The target was TsaE from Sneathiella, the type 1 ATPase subunit of the tRNA (adenosine(37)-N6)-threonylcarbamoyltransferase complex.

Target sequence: MTHSLIFDRRVPSLAATAILAGEVADLLRPGDIIALGGTLGAGKTAFARALVRHLAQEEIDVPSPTYNLLLTYDFDDFCLYHYDLYRLETPEEAFELDIDEAFDTGVSLIEWPDRLGKYLPAGHLLIEITSEEGASEEARIIRFYGNASWKQRLTALSGAYDA

Starting minibinder sequence: MVEIIRQRISGPTVTFTVRVTSEESPFPISETFIFNKGDPGKAHEEMLENGVDPEIMELVVEALRRL

Predicted structure:
């Protein structure tokens, strides 16, 4: 297993979630695979929406691709492939959704990544979003899991507040 | 503008990629759908229930009926 917890961050509000999503967006490169974990309603779509809006540099509508499974944004620098795989019936169906092209040349943002099974590459970054018991409704704990390469890339986000 | 830019048939399924361009966005956005090719009526009902843009829905249903 090459994935380990790199750091976590408590975000008290949707605005704080959006700021963190933008920080992640700023470091993305073609070939990156971002897996979003968490339960239904935990905030995966809010995180994804904020990340896409940051890349677009506009307050565009960013729907969840829960029904259509894939939305693709043709940005100038790269194509962003936003997947919501909740209703994916088999991992093999992902190949009908351009997954090989997305993983090769695009940036992939994947909700419900467990639906890919063995097809989720080991080099992905997992961002797990959970509610904080006893905190406000918008408060979340956001955990980052990845390999050593991701730990290096996330150093600026993780290092300032070691206790 | 709404157009189907890709259609693939794989066994019982068909995948459509629909590209949307608008004055409100500086970049195209594409949606990709998977349906069972033998049941255009079910695809229509699913798209309607899920709030798919009527222009996209009509385009995709017409394409499914031709299969």
């Amino acid at each position: 297993m090459t994935h380990s917890l790199i750091f976590d961050r408590r975000v008290p509000s949707l605005a704080a979630t959006a700021i963190l999503a933008g920080e992640v967006a700023d470091l993305l490169r073609p070939g990156d695979i971002i897996a979003l974990g968490g339960t239904l309603g935990a905030g995966k779509t809010a995180f994804a929406r904020a990340l896409v809006r940051h890349l677009a540099q506009e307050e565009i509508d960013v729907p969840s691709p829960t029904y259509n499974l894939l939305l693709t944004y043709d940005f100038d620098d790269f194509c962003l492939y936003h997947y919501d795989l909740y209703r994916l019936e088999t991992p093999e169906e992902a190949f009908e959704l351009d997954i090989d092209e997305a993983f090769d040349t695009g940036v992939s943002l994947i909700e419900w990544p467990d639906r890919l099974g063995k097809y989720l590459p080991a080099g992905h970054l997992l961002i797990e979003i959970t509610s904080e018991e006893g905190a406000s409704e918008e408060a979340r704990i956001i955990r980052f899991y990845g390999n050593a390469s991701w730990k290096q890339r996330l150093t600026a986000l993780s290092g300032a507040y070691d206790a | 503008m709404v157009e189907i830019i890709r259609q693939r048939i794989s066994g019982p399924t068909v995948t459509f990629t629909v590209r949307v361009t608008s004055e409100e966005s500086p970049f195209p956005i594409s949606e990709t759908f998977i349906f069972n090719k033998g049941d255009p009526g079910k695809a229509h009902e699913e798209m309607l229930e899920n709030g798919v843009d009527p222009e996209i829905m009509e385009l995709v249903v017409e394409a499914l009926r031709r299969l």

All structures and binding changes described here were computed predictions, not laboratory measurements.

## Step 1: F27L+I29V

The binder's loop residue F27 lay against target A56, I60, Y73 and F75, and I29, on strand 3, touched target Y73. For F27L+I29V, the model expected binding to rise, and this became the parent sequence, the base for further mutations. L27 settled against target Y73, D74 and F75, V29 still met target Y73, and binder P26 left target E58. Smaller hydrophobic side chains may have fitted this aromatic patch better, though neither mutation was tested alone.

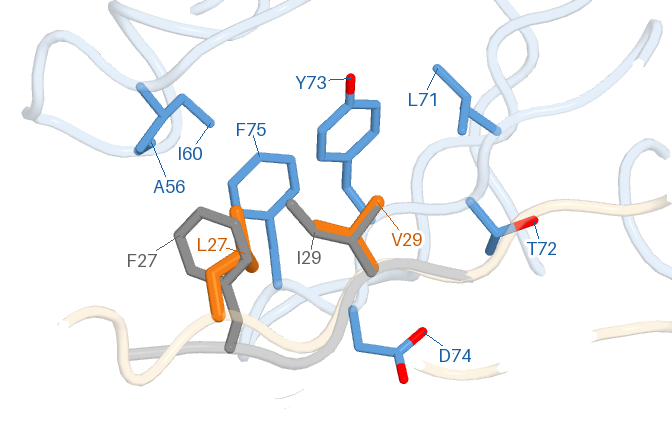
F27L+I29V near target Y73, D74 and F75, with old side chains in gray, new ones in orange and target residues in blue. Throughout, dashed lines are the polar contacts of just the one model drawn; the text counts only contacts that most of the models share.

## Step 2: E31L+M47Y

On the binder's strand 3, E31 hydrogen-bonded to target N68 and touched target L71, while M47, on helix 1, rested on target Y67. E31L+M47Y appeared detrimental to predicted binding and was dropped. L31 kept the same neighbors without the hydrogen bond, Y47 met target Y67 and N68, and binder F33 and V52 lost target Y67. The added ring may have crowded that site.

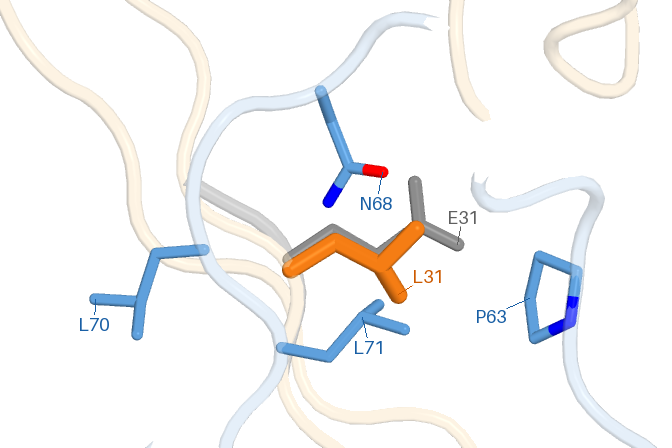
E31L beside target N68 and L71.

## Step 3: T13R

T13, on the binder's strand 2, only grazed target E96. The binder bearing T13R was predicted to engage the target more tightly than the parent sequence did, and replaced it. R13 formed a salt bridge with target E96. A long, positive side chain probably suited this acidic surface enough to outweigh binder F33 losing target N68 and binder M47 losing target Y67.

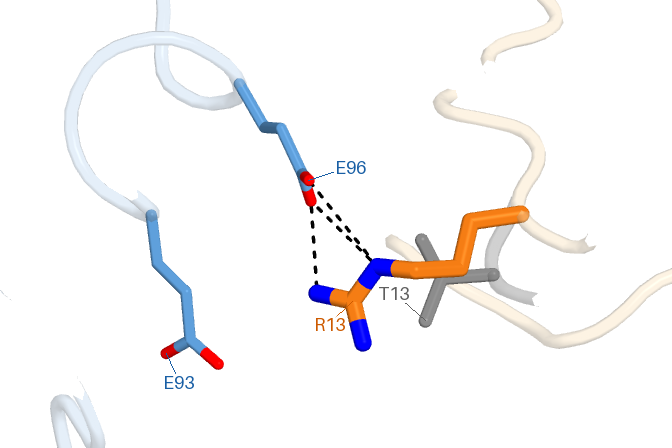
T13R with target E93 and E96.

## Step 4: S10V+F35H

In the parent sequence, S10 on strand 1 had no consistent partner, and F35 on strand 3 brushed target Y67. For S10V+F35H, the model expected binding to hold roughly steady, so neither was kept. V10 leaned on target E96, H35 remained marginal, and binder F33 and M47 recovered their lost contacts. The extra packing evidently offered little net benefit.

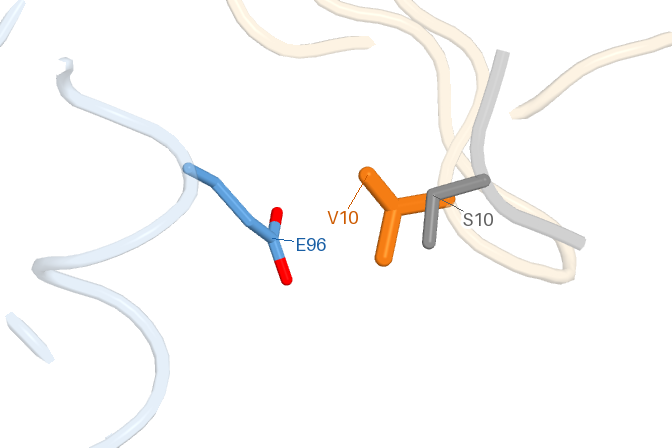
S10V next to target E96.

## Step 5: R13Y+I34K

Binder R13 paired with target E96, and I34, on strand 3, sat against target L97. R13Y+I34K appeared harmful to modelled binding and was discarded. Y13 found no stable partner, while K34 formed salt bridges with target E93 and E96 but left target L97. The new charge pairing may not have repaid the loss of the arginine and the hydrophobic contact.

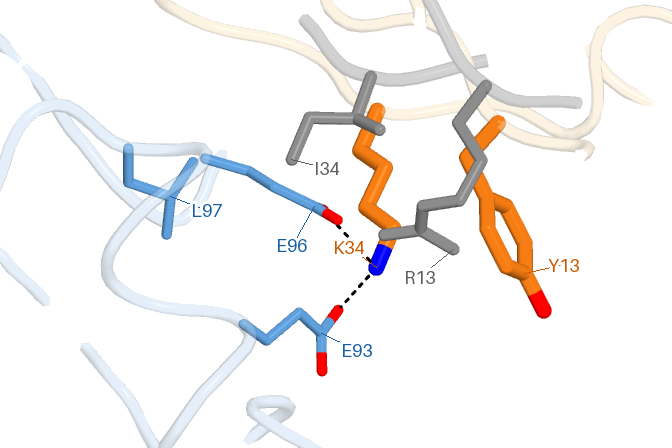
R13Y+I34K with target E93, E96 and L97.

## Step 6: F33Y+I34M+K37R

On strand 3, binder F33 touched target Y67 and I34 touched target L97; the binder's loop residue K37 made no lasting contact. With F33Y+I34M+K37R, the binder was predicted to engage more tightly, and it became the parent sequence.

Y33 met target Y67 and N68, and M34 spread across target L69, E93, E96 and L97, while R37 stayed free. Binder S10 and T15 now contacted target E96, and R13 lost its bridge to it. Flexible methionine plausibly followed this surface better than branched isoleucine, but the gain cannot be assigned to one mutation.

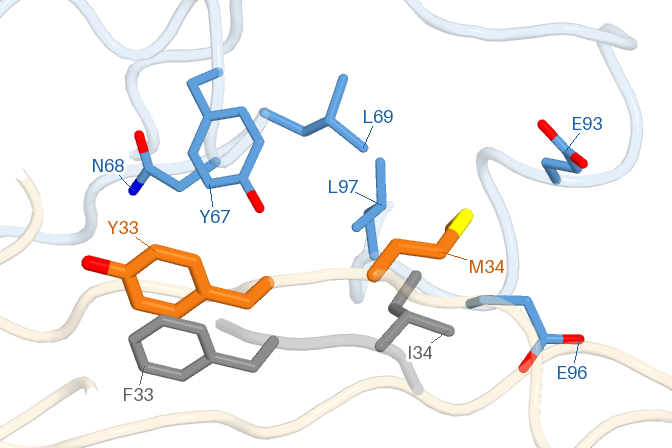
F33Y+I34M among target Y67, N68, L69, E93, E96 and L97.

## Step 7: E58R

Binder E58, on helix 2, had no regular contact with the target. For E58R, the model expected little change in binding, and the parent sequence stood. Binder R19 gained a salt bridge to target D74, but R58 itself found no partner, which probably explains why reversing the charge mattered so little.

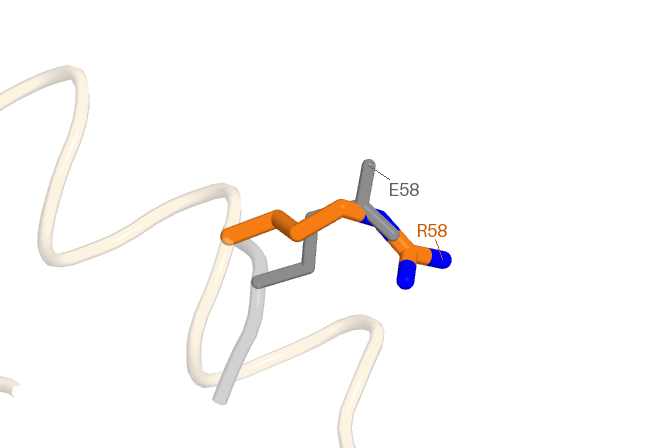
E58R on the binder, with no target residue close enough to draw.

## Step 8: T15N+V29A

Binder T15, on strand 2, rested on target E96, and V29 on target Y73. T15N+V29A appeared severely detrimental to predicted binding and was rejected. N15 hardly reached target E96, and A29 traded target Y73 for contact with target D74 and a backbone hydrogen bond to target T72. Binder L27 lost target F75, and P28 lost its backbone bond to target D74, suggesting that the loop and strand had slipped.

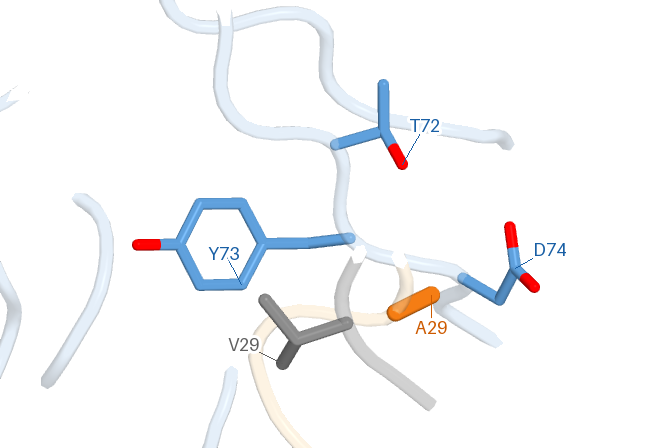
V29A alongside target T72, Y73 and D74.

## Step 9: V29L+Y33F+P54A

Binder V29 touched target Y73, Y33 touched target Y67 and N68, and P54, on helix 2, lay off the interface. The binder bearing V29L+Y33F+P54A was predicted to engage far less tightly and was set aside. L29 additionally reached target P63 and L71, F33 kept the same neighbors, and A54 stayed free. These contacts did not explain the loss.

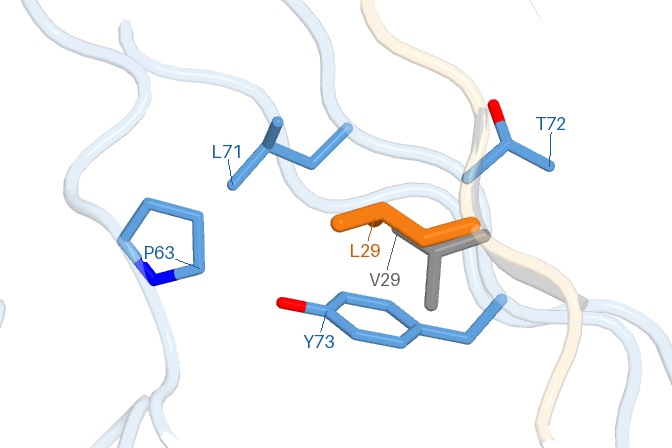
V29L near target P63, L71 and Y73.

## Step 10: R13Y+V29I+E46Y

Binder R13 now formed salt bridges with target E89 and E93, V29 touched target Y73, and E46, on helix 1, hydrogen-bonded to target Y67. For R13Y+V29I+E46Y, the model expected binding to fall sharply, so none was kept. I29 retained target Y73, and Y46 hydrogen-bonded to target R87 and the Y67 backbone. However, Y13 could not form the salt bridges, binder M34 left target L97, and M47 left target Y67. Those losses probably outweighed the new bonds.

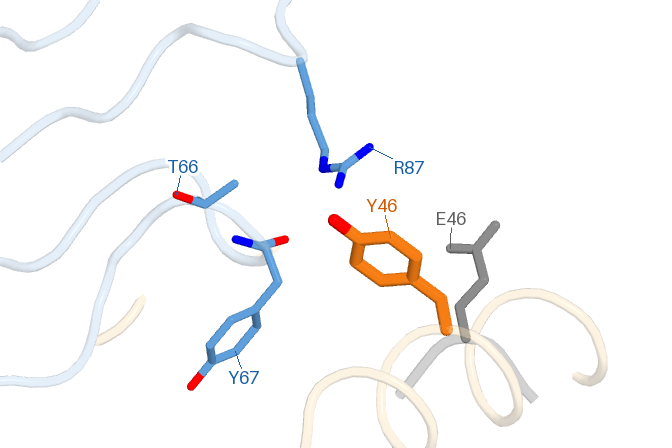
E46Y with target T66, Y67 and R87.

## Step 11: T32L+A43M

Binder T32, on strand 3, lay against target L70 and paired with its backbone, while A43, on helix 1, skimmed target Y67. T32L+A43M appeared detrimental to computed binding and was dropped. L32 preserved the pairing and added target L97, and M43 stayed peripheral. The contacts offered no clear cause, although the added bulk may have fitted poorly.

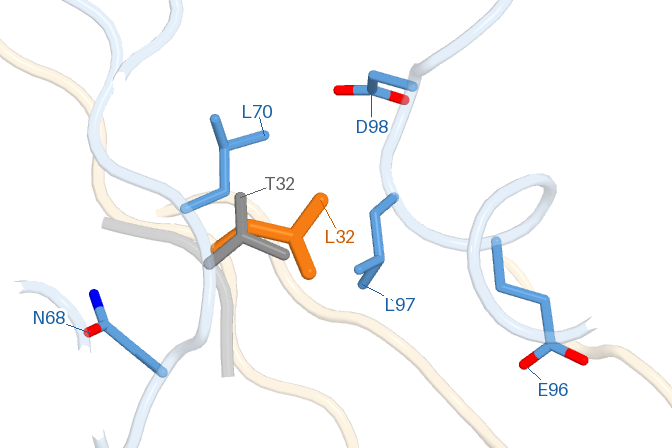
T32L near target L70 and L97.

## Step 12: P28N

The binder's loop residue P28 touched target D74 and shared a backbone hydrogen bond with it. The binder bearing P28N was predicted to engage about as tightly as the parent sequence, which was retained. N28 preserved both interactions. A bond between backbones needs no particular side chain, which likely explains the tolerance.

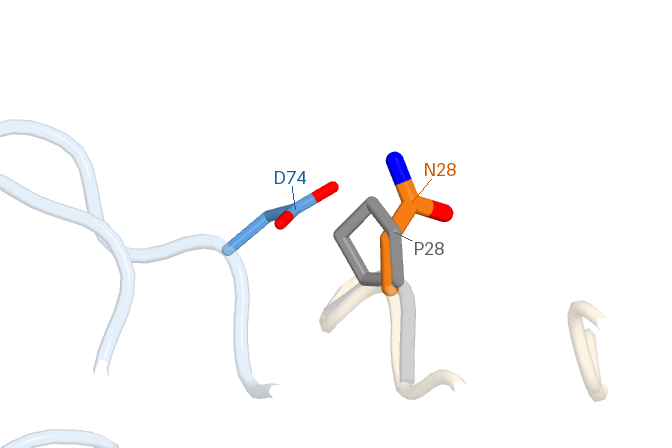
P28N beside target D74.

## Step 13: V60L+E62A

Neither V60 nor E62, on the binder's helix 2, consistently touched the target. For V60L+E62A, the model expected binding to rise, and both entered the parent sequence. The new residues also stayed off the interface, though binder R19 gained a salt bridge to target D74. That bridge had appeared without benefit in step 7, so an indirect effect on the binder's fold is a possible explanation.

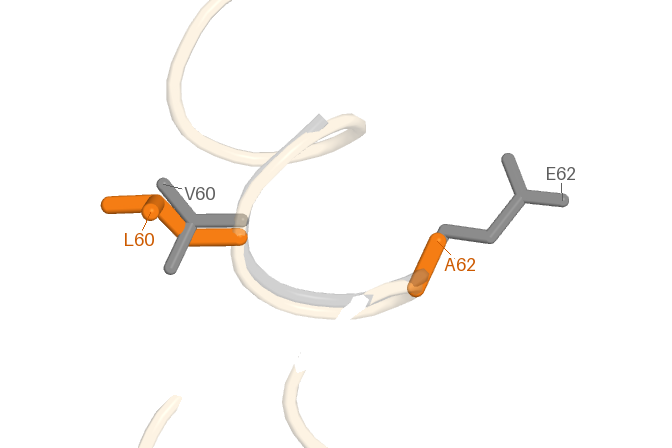
V60L+E62A on the binder, with no target residue near enough to show.

## Step 14: M57I

Binder M57, also on helix 2, had no persistent target partner. M57I appeared largely inconsequential for predicted binding and was not adopted. I57 made no lasting contact either, so this was probably a tolerated hydrophobic swap outside the interface.

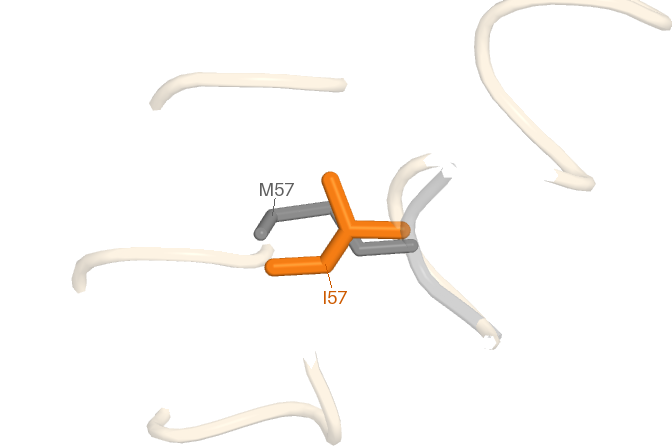
M57I on the binder, with no target residue within drawing range.

## Step 15: R13M+R19Q+Y33W

On strand 2, binder R13 paired with target E89 and E93, and R19 with target D74; binder Y33 touched target Y67 and N68. With R13M+R19Q+Y33W, the binder was predicted to engage much less tightly and was rejected. M13 and Q19 lost the salt bridges. W33 kept its neighbors, but binder E46 and M47 no longer packed against target Y67, and M34 left target L97. Lost charge and crowding by tryptophan may both have contributed.

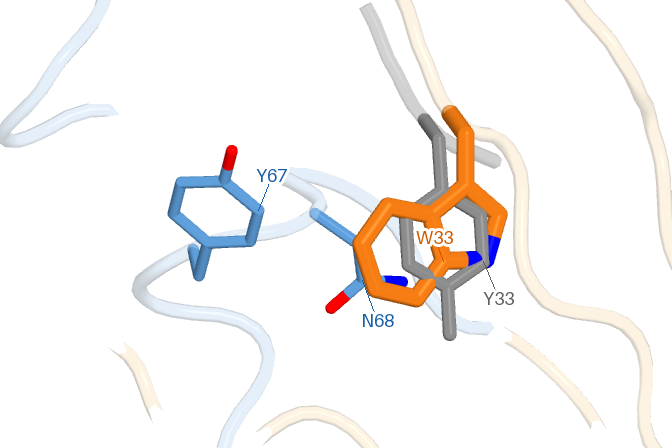
Y33W next to target Y67 and N68.

## Step 16: R8K+S25G+N50P

Binder R8, on strand 1, formed a salt bridge with target D98; S25, in a loop, grazed target E58 and I60; and binder N50, on helix 1, touched target Y67. For R8K+S25G+N50P, the model expected a steep fall in binding, and the parent sequence stood. K8 lost the bridge, G25 stayed marginal, and P50 still met target Y67. Binder R19 and P28 also lost their bonds to target D74. Lysine's shorter reach, a looser loop or proline's strain on the helix could each have been responsible.

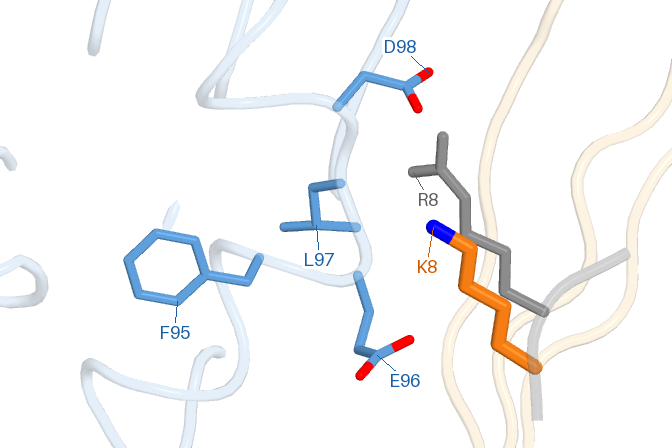
R8K with target F95, E96 and D98.

## Step 17: T15K

Binder T15 sat against target E96 and hydrogen-bonded to its backbone. T15K appeared strongly detrimental to predicted binding and was discarded. K15 kept the hydrogen bond and formed a salt bridge with target D98, but binder R8 lost its own bridge there, and M34 lost target E93. The lysine apparently competed for an acid that already had a partner.

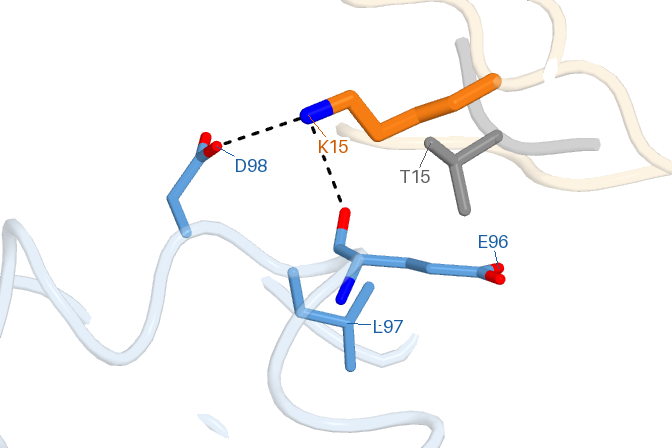
T15K near target E96, L97 and D98.

## Step 18: N50D

Binder N50 rested against target Y67. The binder bearing N50D was predicted to engage far less tightly than the parent sequence and was not kept. D50 retained that contact and added a salt bridge to target R87, so the contacts did not account for the result. One possibility is that partly burying a charge cost more than the bridge returned.

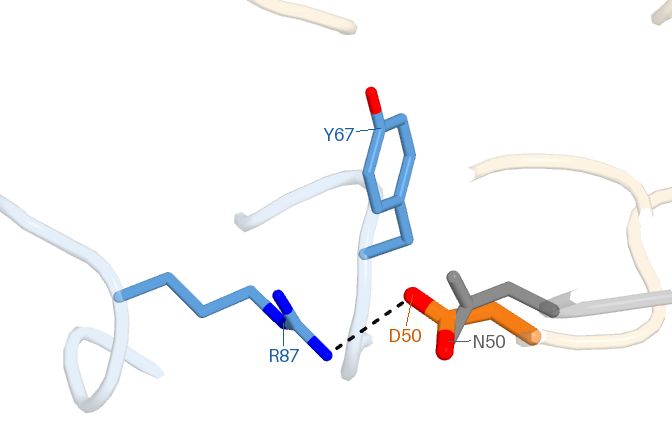
N50D with target Y67 and R87.

## Step 19: S10T+R13K+N50K

Binder S10 touched target E96, R13 paired with target E89 and E93, and N50 met target Y67. For S10T+R13K+N50K, the model expected binding to fall greatly, so the parent sequence stayed. Each new residue kept its predecessor's partners, and T10 added a hydrogen bond to target E96. The contacts left the loss unexplained, although every variant that replaced N50 had fared poorly.

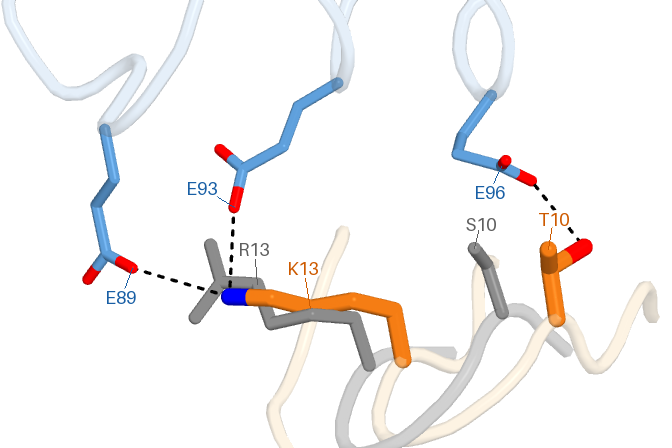
S10T+R13K among target E89, E93 and E96.

## The resulting design

The best design came from step 13 and carried T13R+F27L+I29V+F33Y+I34M+K37R+V60L+E62A. Its predicted binding was far better than that of the starting design, and its interface was modelled with confidence.

Final sequence: MVEIIRQRISGPRVTFTVRVTSEESPLPVSETYMFNRGDPGKAHEEMLENGVDPEIMELLVAALRRL

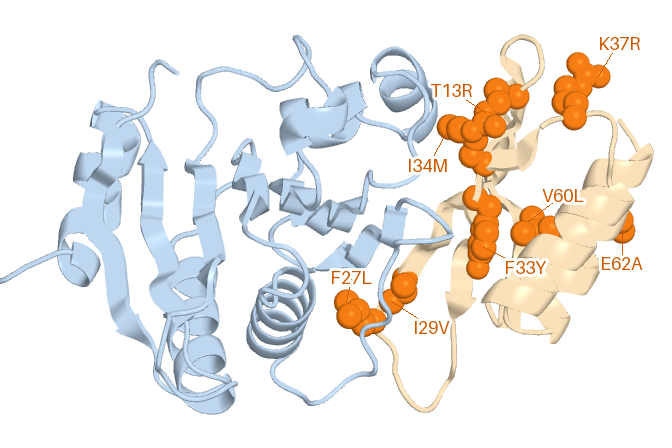
The whole final complex, with the target in pale blue, the binder in pale orange and side chains that differ from the start as orange spheres.

## What the target wants from a binder

The predictions favored backbone pairing of binder positions 28, 30 and 32 with target D74, T72 and L70, with modest hydrophobic side chains, L27 and V29, against target Y73. Every variant that replaced V29 with something larger or smaller fared far worse, though always alongside other mutations.

Against the target's acids, the favored design placed arginines: binder R6 and R8 at target D98, R13 at target E89 and E93, and R19 at target D74. Of these, only R13 had its benefit isolated. Small, polar S10 and T15 met target E96, and flexible M34 reached target L69 and L97. Binder Y33, E46, M47, N50 and V52 surrounded target Y67.

The predictions argued against stripping away the arginines, adding a competing lysine at binder position 15, or replacing neutral N50, most clearly with aspartate. Less directly, they disfavored extra bulk around target Y67. A new salt bridge or contact did not reliably improve predicted binding, especially when it displaced an existing one.